Side-chain swaps in a nanobody designed against bacterial ribosomal protein uL24

The binder covered a surface of the bacterial large ribosomal subunit protein uL24 made mostly of β-strands, with a few adjoining loop residues. On this surface, leucine, isoleucine and methionine side chains lay among lysines, glutamines and acidic residues.

Target sequence: MNTIRKGDTVQISTGKDRTRRGKVLQVKPSERMIIVEGLNMVKKHQKPKSAQQPGQIIDKTMPISVEKVQFVCPKCDHATRVGFKVSEGTAKVRYCKKCDQLID

Starting nanobody (VHH) sequence: QVQLQESGGGLVQAGGSLRLSCAASGNFKKFASSGWYRQAPGKERELVAGIGQDGTPDYADSVKGRFTISRDNAKNTVYLQMNSLKPEDTAVYYCAVEGPDAGNGPWFSRYWGQGTQVTVSS

A model of the two together, with the target as the first chain:
Amino acid sequence: MNTIRKGDTVQISTGKDRTRRGKVLQVKPSERMIIVEGLNMVKKHQKPKSAQQPGQIIDKTMPISVEKVQFVCPKCDHATRVGFKVSEGTAKVRYCKKCDQLID
Amino acid sequence: QVQLQESGGGLVQAGGSLRLSCAASGNFKKFASSGWYRQAPGKERELVAGIGQDGTPDYADSVKGRFTISRDNAKNTVYLQMNSLKPEDTAVYYCAVEGPDAGNGPWFSRYWGQGTQVTVSS
Repeated sequence: MNTIRKGDTVQISTGKDRTRRGKVLQVKPSERMIIVEGLNMVKKHQKPKSAQQPGQIIDKTMPISVEKVQFVCPKCDHATRVGFKVSEGTAKVRYCKKCDQLID
Repeated sequence: QVQLQESGGGLVQAGGSLRLSCAASGNFKKFASSGWYRQAPGKERELVAGIGQDGTPDYADSVKGRFTISRDNAKNTVYLQMNSLKPEDTAVYYCAVEGPDAGNGPWFSRYWGQGTQVTVSS
């Protein structure tokens, strides 16, 4: 069960991007990494290949360790921890430990 | 490699409307995120409107209620309908798309269009 899921907003806890927020575009669970829109970006100068494929500058959004982020609750807007509750049936659902509202 | 072609910019009187289009082509399978940014002279490029893979739009506060972003997945095209334009909306507007790297690298790549000028006269 992954605490951080695609589509979540997260806040960076350490480093130069500390306190910045972004939407999770991808989760890499086996690597314990995520890709967050707008964060941990570097520029790449792509060389021309032909007249029809000119060079361009591309932003690379590099993976970030899940240990460096906190979940941001969409309902109370706090960087917080996620709890789990068993809903009726079999599935666990996430809830915000700060405001106790269901997230899923 | 992905190529983005913007169109629909131009000169318009305050209160008018414009519709921007951004067509994506090249070796690109799908967008995880796409959107419109703008840059006025002397200012940093800022997000105007974004739309995720699930179709959920997001807007800058300054354009909420006036601008509408949409996407046609069959045409790989993102649109920005801009209504009730103000002189403050004058800027170069850039389309951006972001998704998994085509070379299977561990990062996402964000591609930018060349930009289209929008000028709103008072």

All structures and outcomes were computed rather than measured, each effect coming from a comparison of how predicted interfaces scored. Residues were numbered sequentially along each chain, not by an antibody scheme.

In the starting model, the binder's third complementarity-determining region (CDR3) lay along a target strand, with main-chain hydrogen bonds to target Asp59 and Thr61. CDR1 reached target Glu37, CDR2 reached target Lys6, and the binder's N terminus met target Gln46 and Gln56. Each mutant was made from the running best, initially this design, and compared with it.

(1) Phe108Asp, in CDR3, was strongly disfavored by the calculation. The phenylalanine had rested against target Leu25, Gln26 and Ile35 while its backbone bonded to that of target Thr61. The mutant could not be placed reliably, plausibly because a carboxylate is costly to bury against aliphatic side chains.

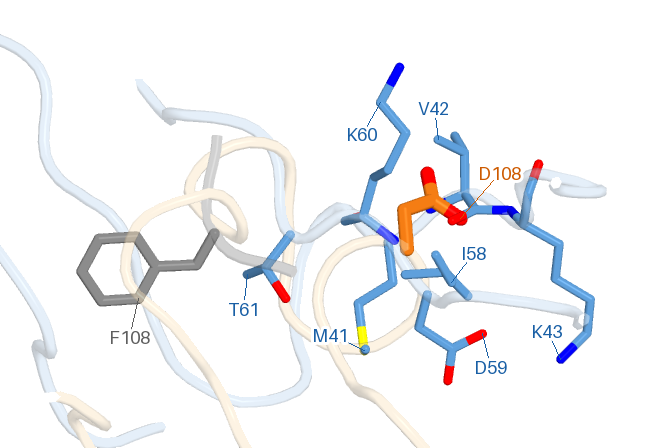
Phe108Asp, overlaid on the earlier pose near target Met41, Asp59, Lys60 and Thr61, with the old side chain gray, the new one orange and target residues blue. In every panel, a dashed line is a polar contact in that particular model; the discussion ignores those that don't recur across predictions.

(2) Trp107Gly, at the adjacent CDR3 position, was far inferior by the score. The indole had lain against target Lys60 and Met62, whose long side chains offer nonpolar surface to a flat ring. Glycine removes that cover and loosens the backbone, and either effect may explain why no dependable binding mode emerged.

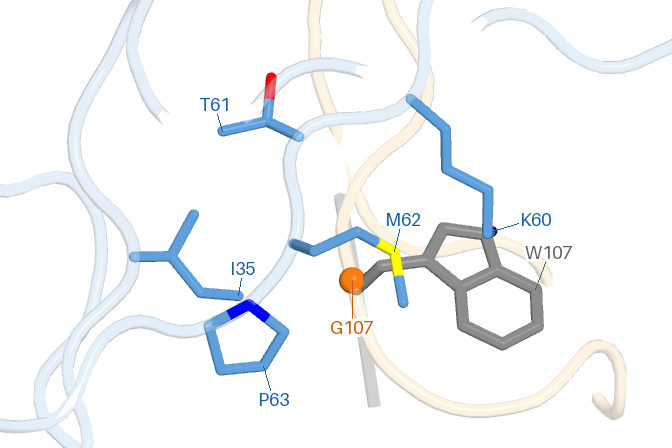
Trp107Gly, with target Lys60, Met62 and Pro63.

(3) Phe108Gln underperformed by a wide margin in silico. Its placement on the target was uncertain, so no new contacts could be assigned. Although uncharged, a flexible polar amide was apparently a poor substitute for a ring against target Leu25 and Ile35.

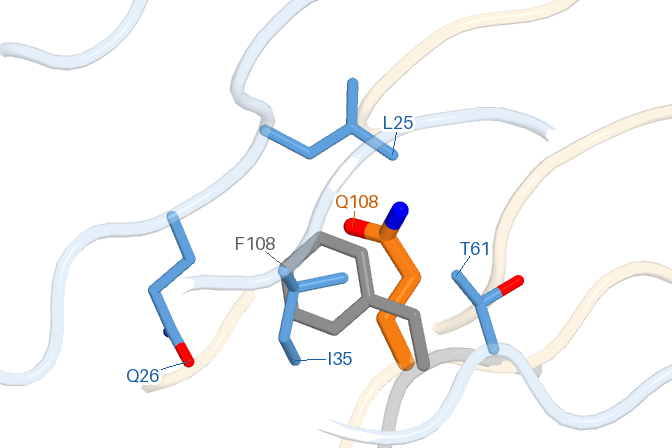
Phe108Gln, overlaid on the earlier pose beside target Leu25, Gln26, Ile35 and Thr61.

(4) The CDR3 swap Arg110Thr was computed to be highly unfavorable. Arginine had leaned on target Met41 and paired its backbone with that of target Asp59, whereas the mutant had no trustworthy docked position. Short, β-branched threonine may have lacked the reach and positive charge suited to a region containing target Glu37 and Asp59.

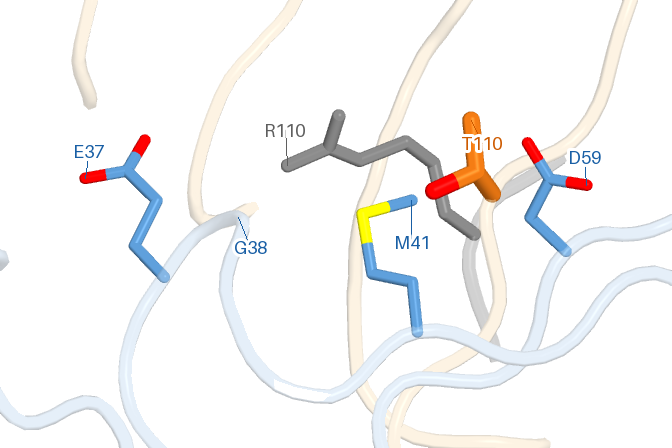
Arg110Thr, with target Glu37, Met41 and Asp59.

(5) The Ser109Asp mutant was expected to be a much weaker binder. This CDR3 serine had only grazed target Ile58 and Asp59, so lost contacts hardly explained the result. Repulsion from Asp59 was possible, but the modelled complex was too uncertain to show it.

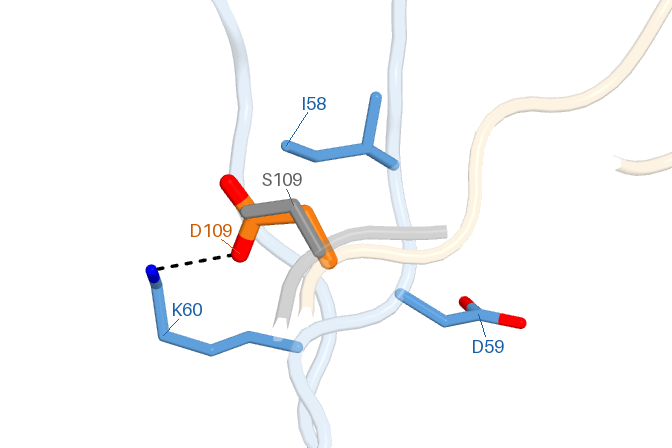
Ser109Asp, with target Ile58, Asp59 and Lys60.

(6) The calculation heavily disfavored Phe108Ile. Isoleucine kept a hydrophobic side chain available for target Leu25 and Ile35, yet no well-defined complex was predicted. Hydrophobicity alone therefore seemed insufficient, and the ring's length or flat shape probably mattered.

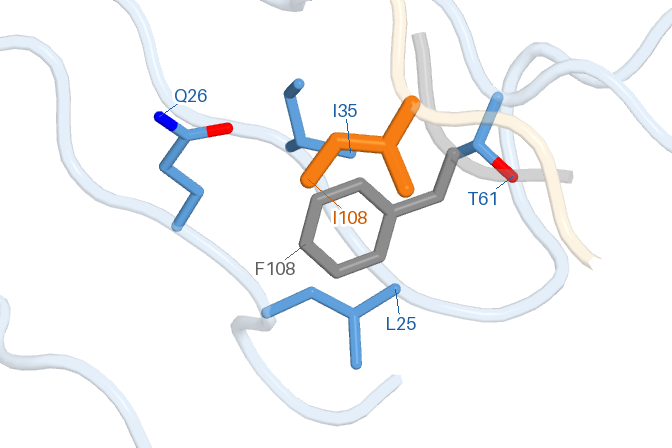
Phe108Ile, with target Leu25, Gln26, Ile35 and Thr61.

(7) Ser109Arg was far inferior to the running best by the score. Arginine could in principle have paired with target Asp59, which serine had only brushed, but no reliable arrangement was found. With both charges disfavored, the constraint seemed more likely to be size or loop conformation.

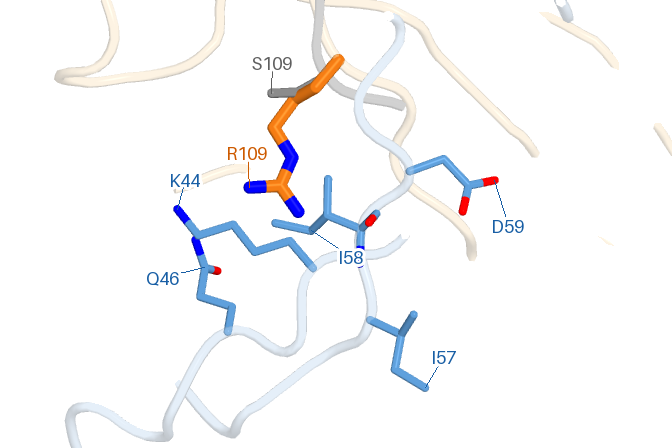
Ser109Arg, overlaid on the earlier pose near target Lys44, Gln46, Ile58 and Asp59.

(8) Phe108Leu underperformed severely in silico. Leucine lacks isoleucine's β-branch, yet it too left the binder's position unresolved. This suggested that the problem was less the branching than the loss of the ring's broad contact with target Leu25, Gln26 and Ile35.

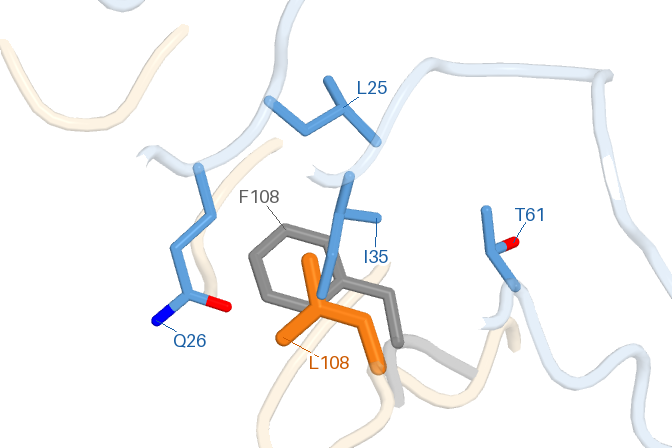
Phe108Leu, with target Leu25, Gln26, Ile35 and Thr61.

(9) Trp107Asp was computed to be very unfavorable. Aspartate might have formed a salt bridge with target Lys60, but no credible complex supported one. The tryptophan's contribution probably came from covering target Lys60 and Met62, which a small charged group cannot do.

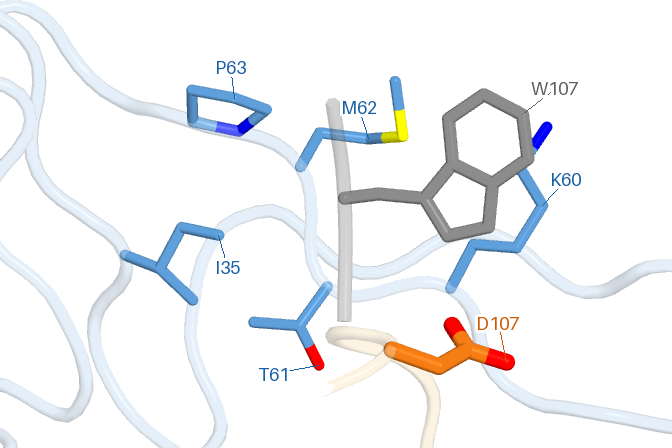
Trp107Asp, overlaid on the earlier pose beside target Lys60, Met62 and Pro63.

(10) Ser33Gly, in CDR1, was expected to give a far weaker binder. Serine had formed a hydrogen bond with target Glu37, and the mutant could not be positioned with confidence. Having no side chain facing the target, or having a more flexible backbone, may have been responsible.

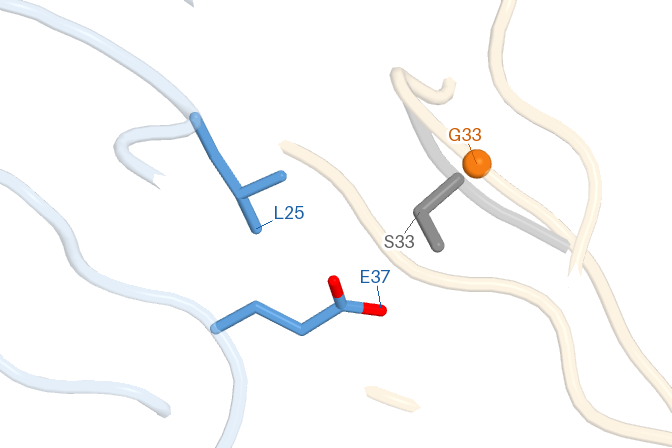
Ser33Gly, overlaid on the earlier pose beside target Leu25 and Glu37.

(11) Phe108Val was also strongly disfavored by the calculation. Valine, smaller than leucine or isoleucine, presumably could not span target Leu25, Gln26 and Ile35 as the ring had. The prediction gave no settled geometry in which to check this.

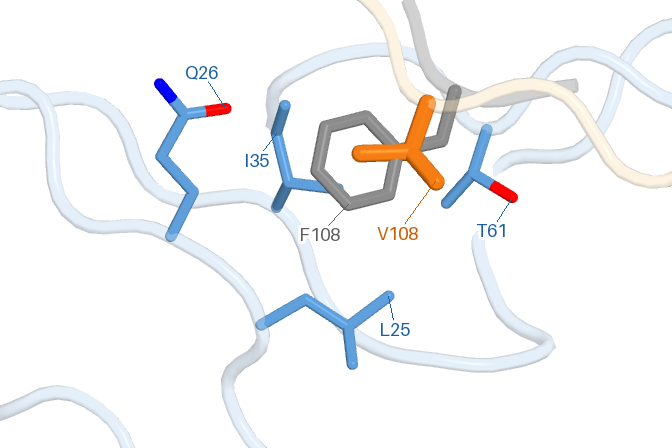
Phe108Val, with target Leu25, Gln26, Ile35 and Thr61.

(12) Tyr111Lys, at the end of CDR3, was inferior by the score, though less so than the preceding mutants. Tyrosine had sat against target Ile58, and with lysine the binding mode became doubtful. A charged, flexible chain was probably a poorer partner for that nonpolar residue.

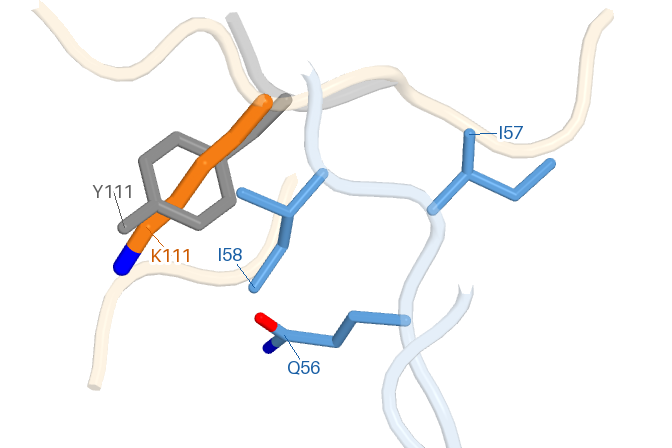
Tyr111Lys, with target Gln56, Ile57 and Ile58.

(13) Tyr111Ser likewise underperformed in silico. Serine retained a hydroxyl but not the ring that had covered target Ile58, and its own contacts could not be established. Together, the swaps here pointed to the ring as the useful part of the tyrosine.

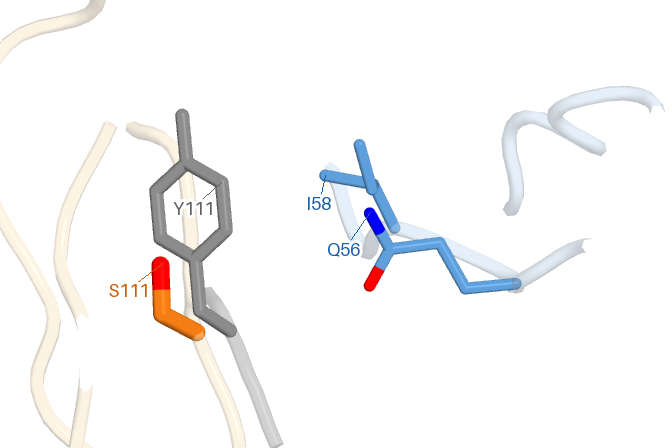
Tyr111Ser, with target Gln56 and Ile58.

(14) Ser109Trp was computed to be highly unfavorable. The indole offered much more surface than serine had presented to target Ile58 and Asp59, but yielded no convincing complex. Acidic, basic and aromatic replacements had all fared badly, suggesting that the loop needed a small residue here.

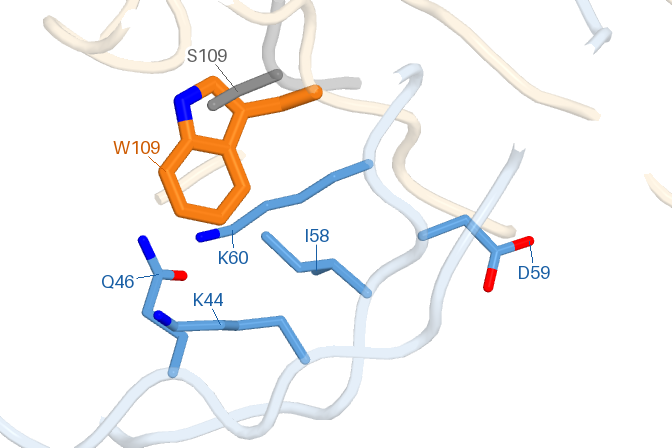
Ser109Trp, with target Lys44, Gln46, Ile58, Asp59 and Lys60.

(15) Arg110Lys was favored by the calculation and became the running best. Lysine kept the main-chain hydrogen bond to target Asp59, while packing against target Met41 was lost, as was that of binder Gln1 against target Gln46. These contacts did not explain the gain. The contrast with threonine suggested that a long, positive side chain suited this acidic neighborhood, with lysine's smaller head perhaps easier to accommodate.

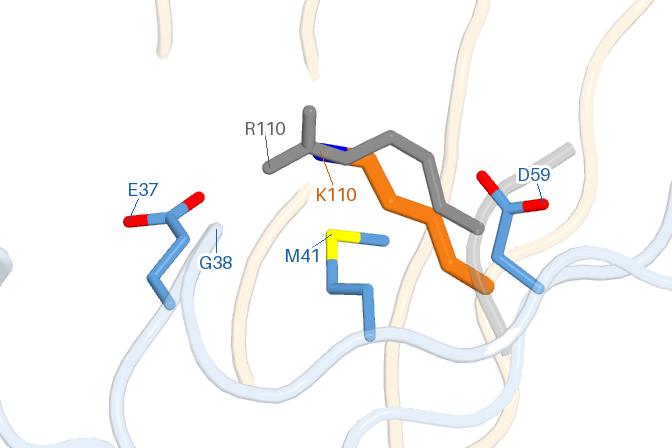
Arg110Lys, with target Glu37, Met41 and Asp59.

(16) Trp107Asp, now made in the Lys110 design, was again expected to be a much weaker binder. Without the indole against target Lys60 and Met62, the nanobody once more lacked a reliable placement. Lysine at binder position 110 apparently did not relieve the dependence on this tryptophan.

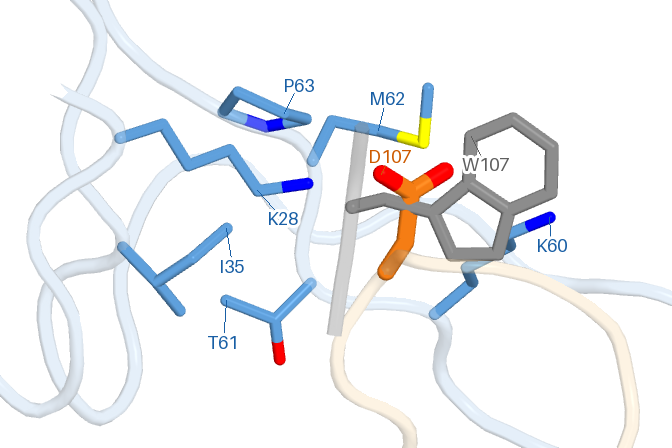
Trp107Asp, with target Lys28, Ile35, Lys60 and Met62.

(17) Phe108Leu, repeated in the Lys110 design, was inferior by the score. This time the complex was interpretable: leucine retained contact with target Leu25 and Ile35 and the backbone bond to target Thr61, but no longer reached target Gln26. Binder Ser33 gained contact with target Leu25, which did not make up the difference. Leucine thus appeared to fill only part of the ring's site.

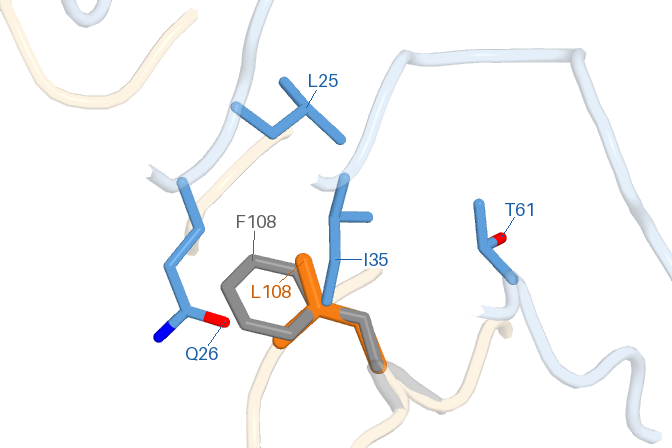
Phe108Leu, with target Leu25, Gln26, Ile35 and Thr61.

(18) Ser33Tyr outperformed the running best in silico and was kept together with Lys110. The serine's hydrogen bond to target Glu37 gave way to packing of the tyrosine against target Leu25 and Glu37. Elsewhere, binder framework Tyr37 gained a hydrogen bond and packing with target Glu37, and binder Asp58 in CDR2 formed a salt bridge with target Lys23. The serine's bond was therefore dispensable, and the gain plausibly came from a larger side chain extending the interface, directly and through these other residues.

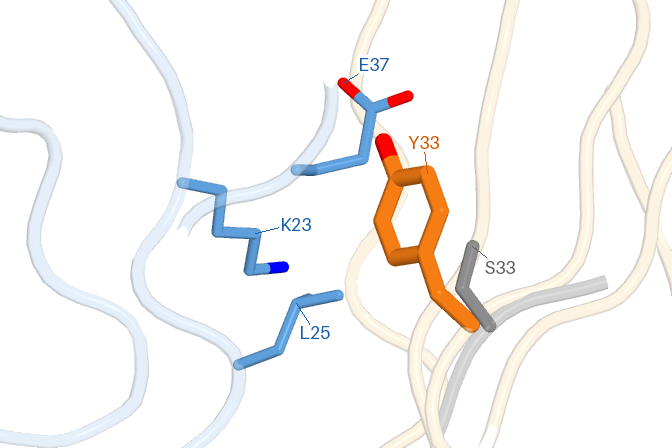
Ser33Tyr, with target Lys23, Leu25 and Glu37.

The best design overall carried Ser33Tyr and Arg110Lys. It was far superior to the starting design by the score, although its interface was predicted with only moderate confidence. In this last model, binder Lys110 formed a salt bridge with target Glu37 and lay against target Met41 and Asp59, and the backbone of binder Pro106 bonded to target Lys28.

Final sequence: QVQLQESGGGLVQAGGSLRLSCAASGNFKKFAYSGWYRQAPGKERELVAGIGQDGTPDYADSVKGRFTISRDNAKNTVYLQMNSLKPEDTAVYYCAVEGPDAGNGPWFSKYWGQGTQVTVSS

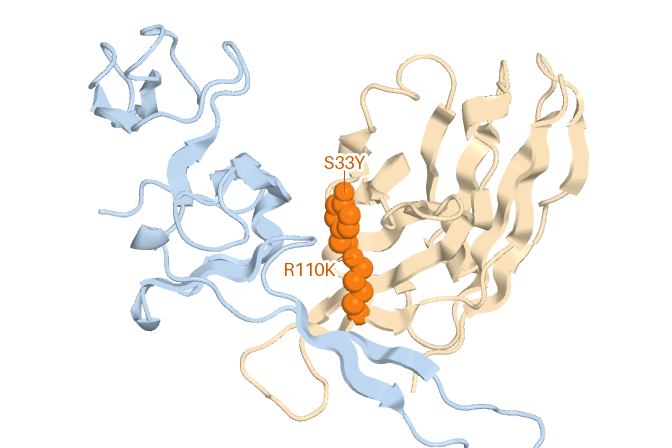
The whole final complex, with the target pale blue, the binder pale orange and the changed side chains, Tyr33 and Lys110, as orange spheres.

Taken together, the predictions favored a binder whose CDR3 paired its backbone with target Asp59 and Thr61 and laid aromatic rings on the surrounding surface: Trp107 on target Lys60 and Met62, Phe108 on target Leu25, Gln26 and Ile35, and, less critically, Tyr111 on target Ile58. They favored a small serine at binder position 109 and a long, positive side chain at 110, lysine more than arginine. In CDR1 they favored tyrosine at 33, against target Leu25 and Glu37. The swaps to avoid, by these predictions, were those that replaced the CDR3 rings with smaller or polar groups (even aliphatic ones at 108), added charge or bulk at 109, shortened 110 to threonine, or removed the side chain at 33.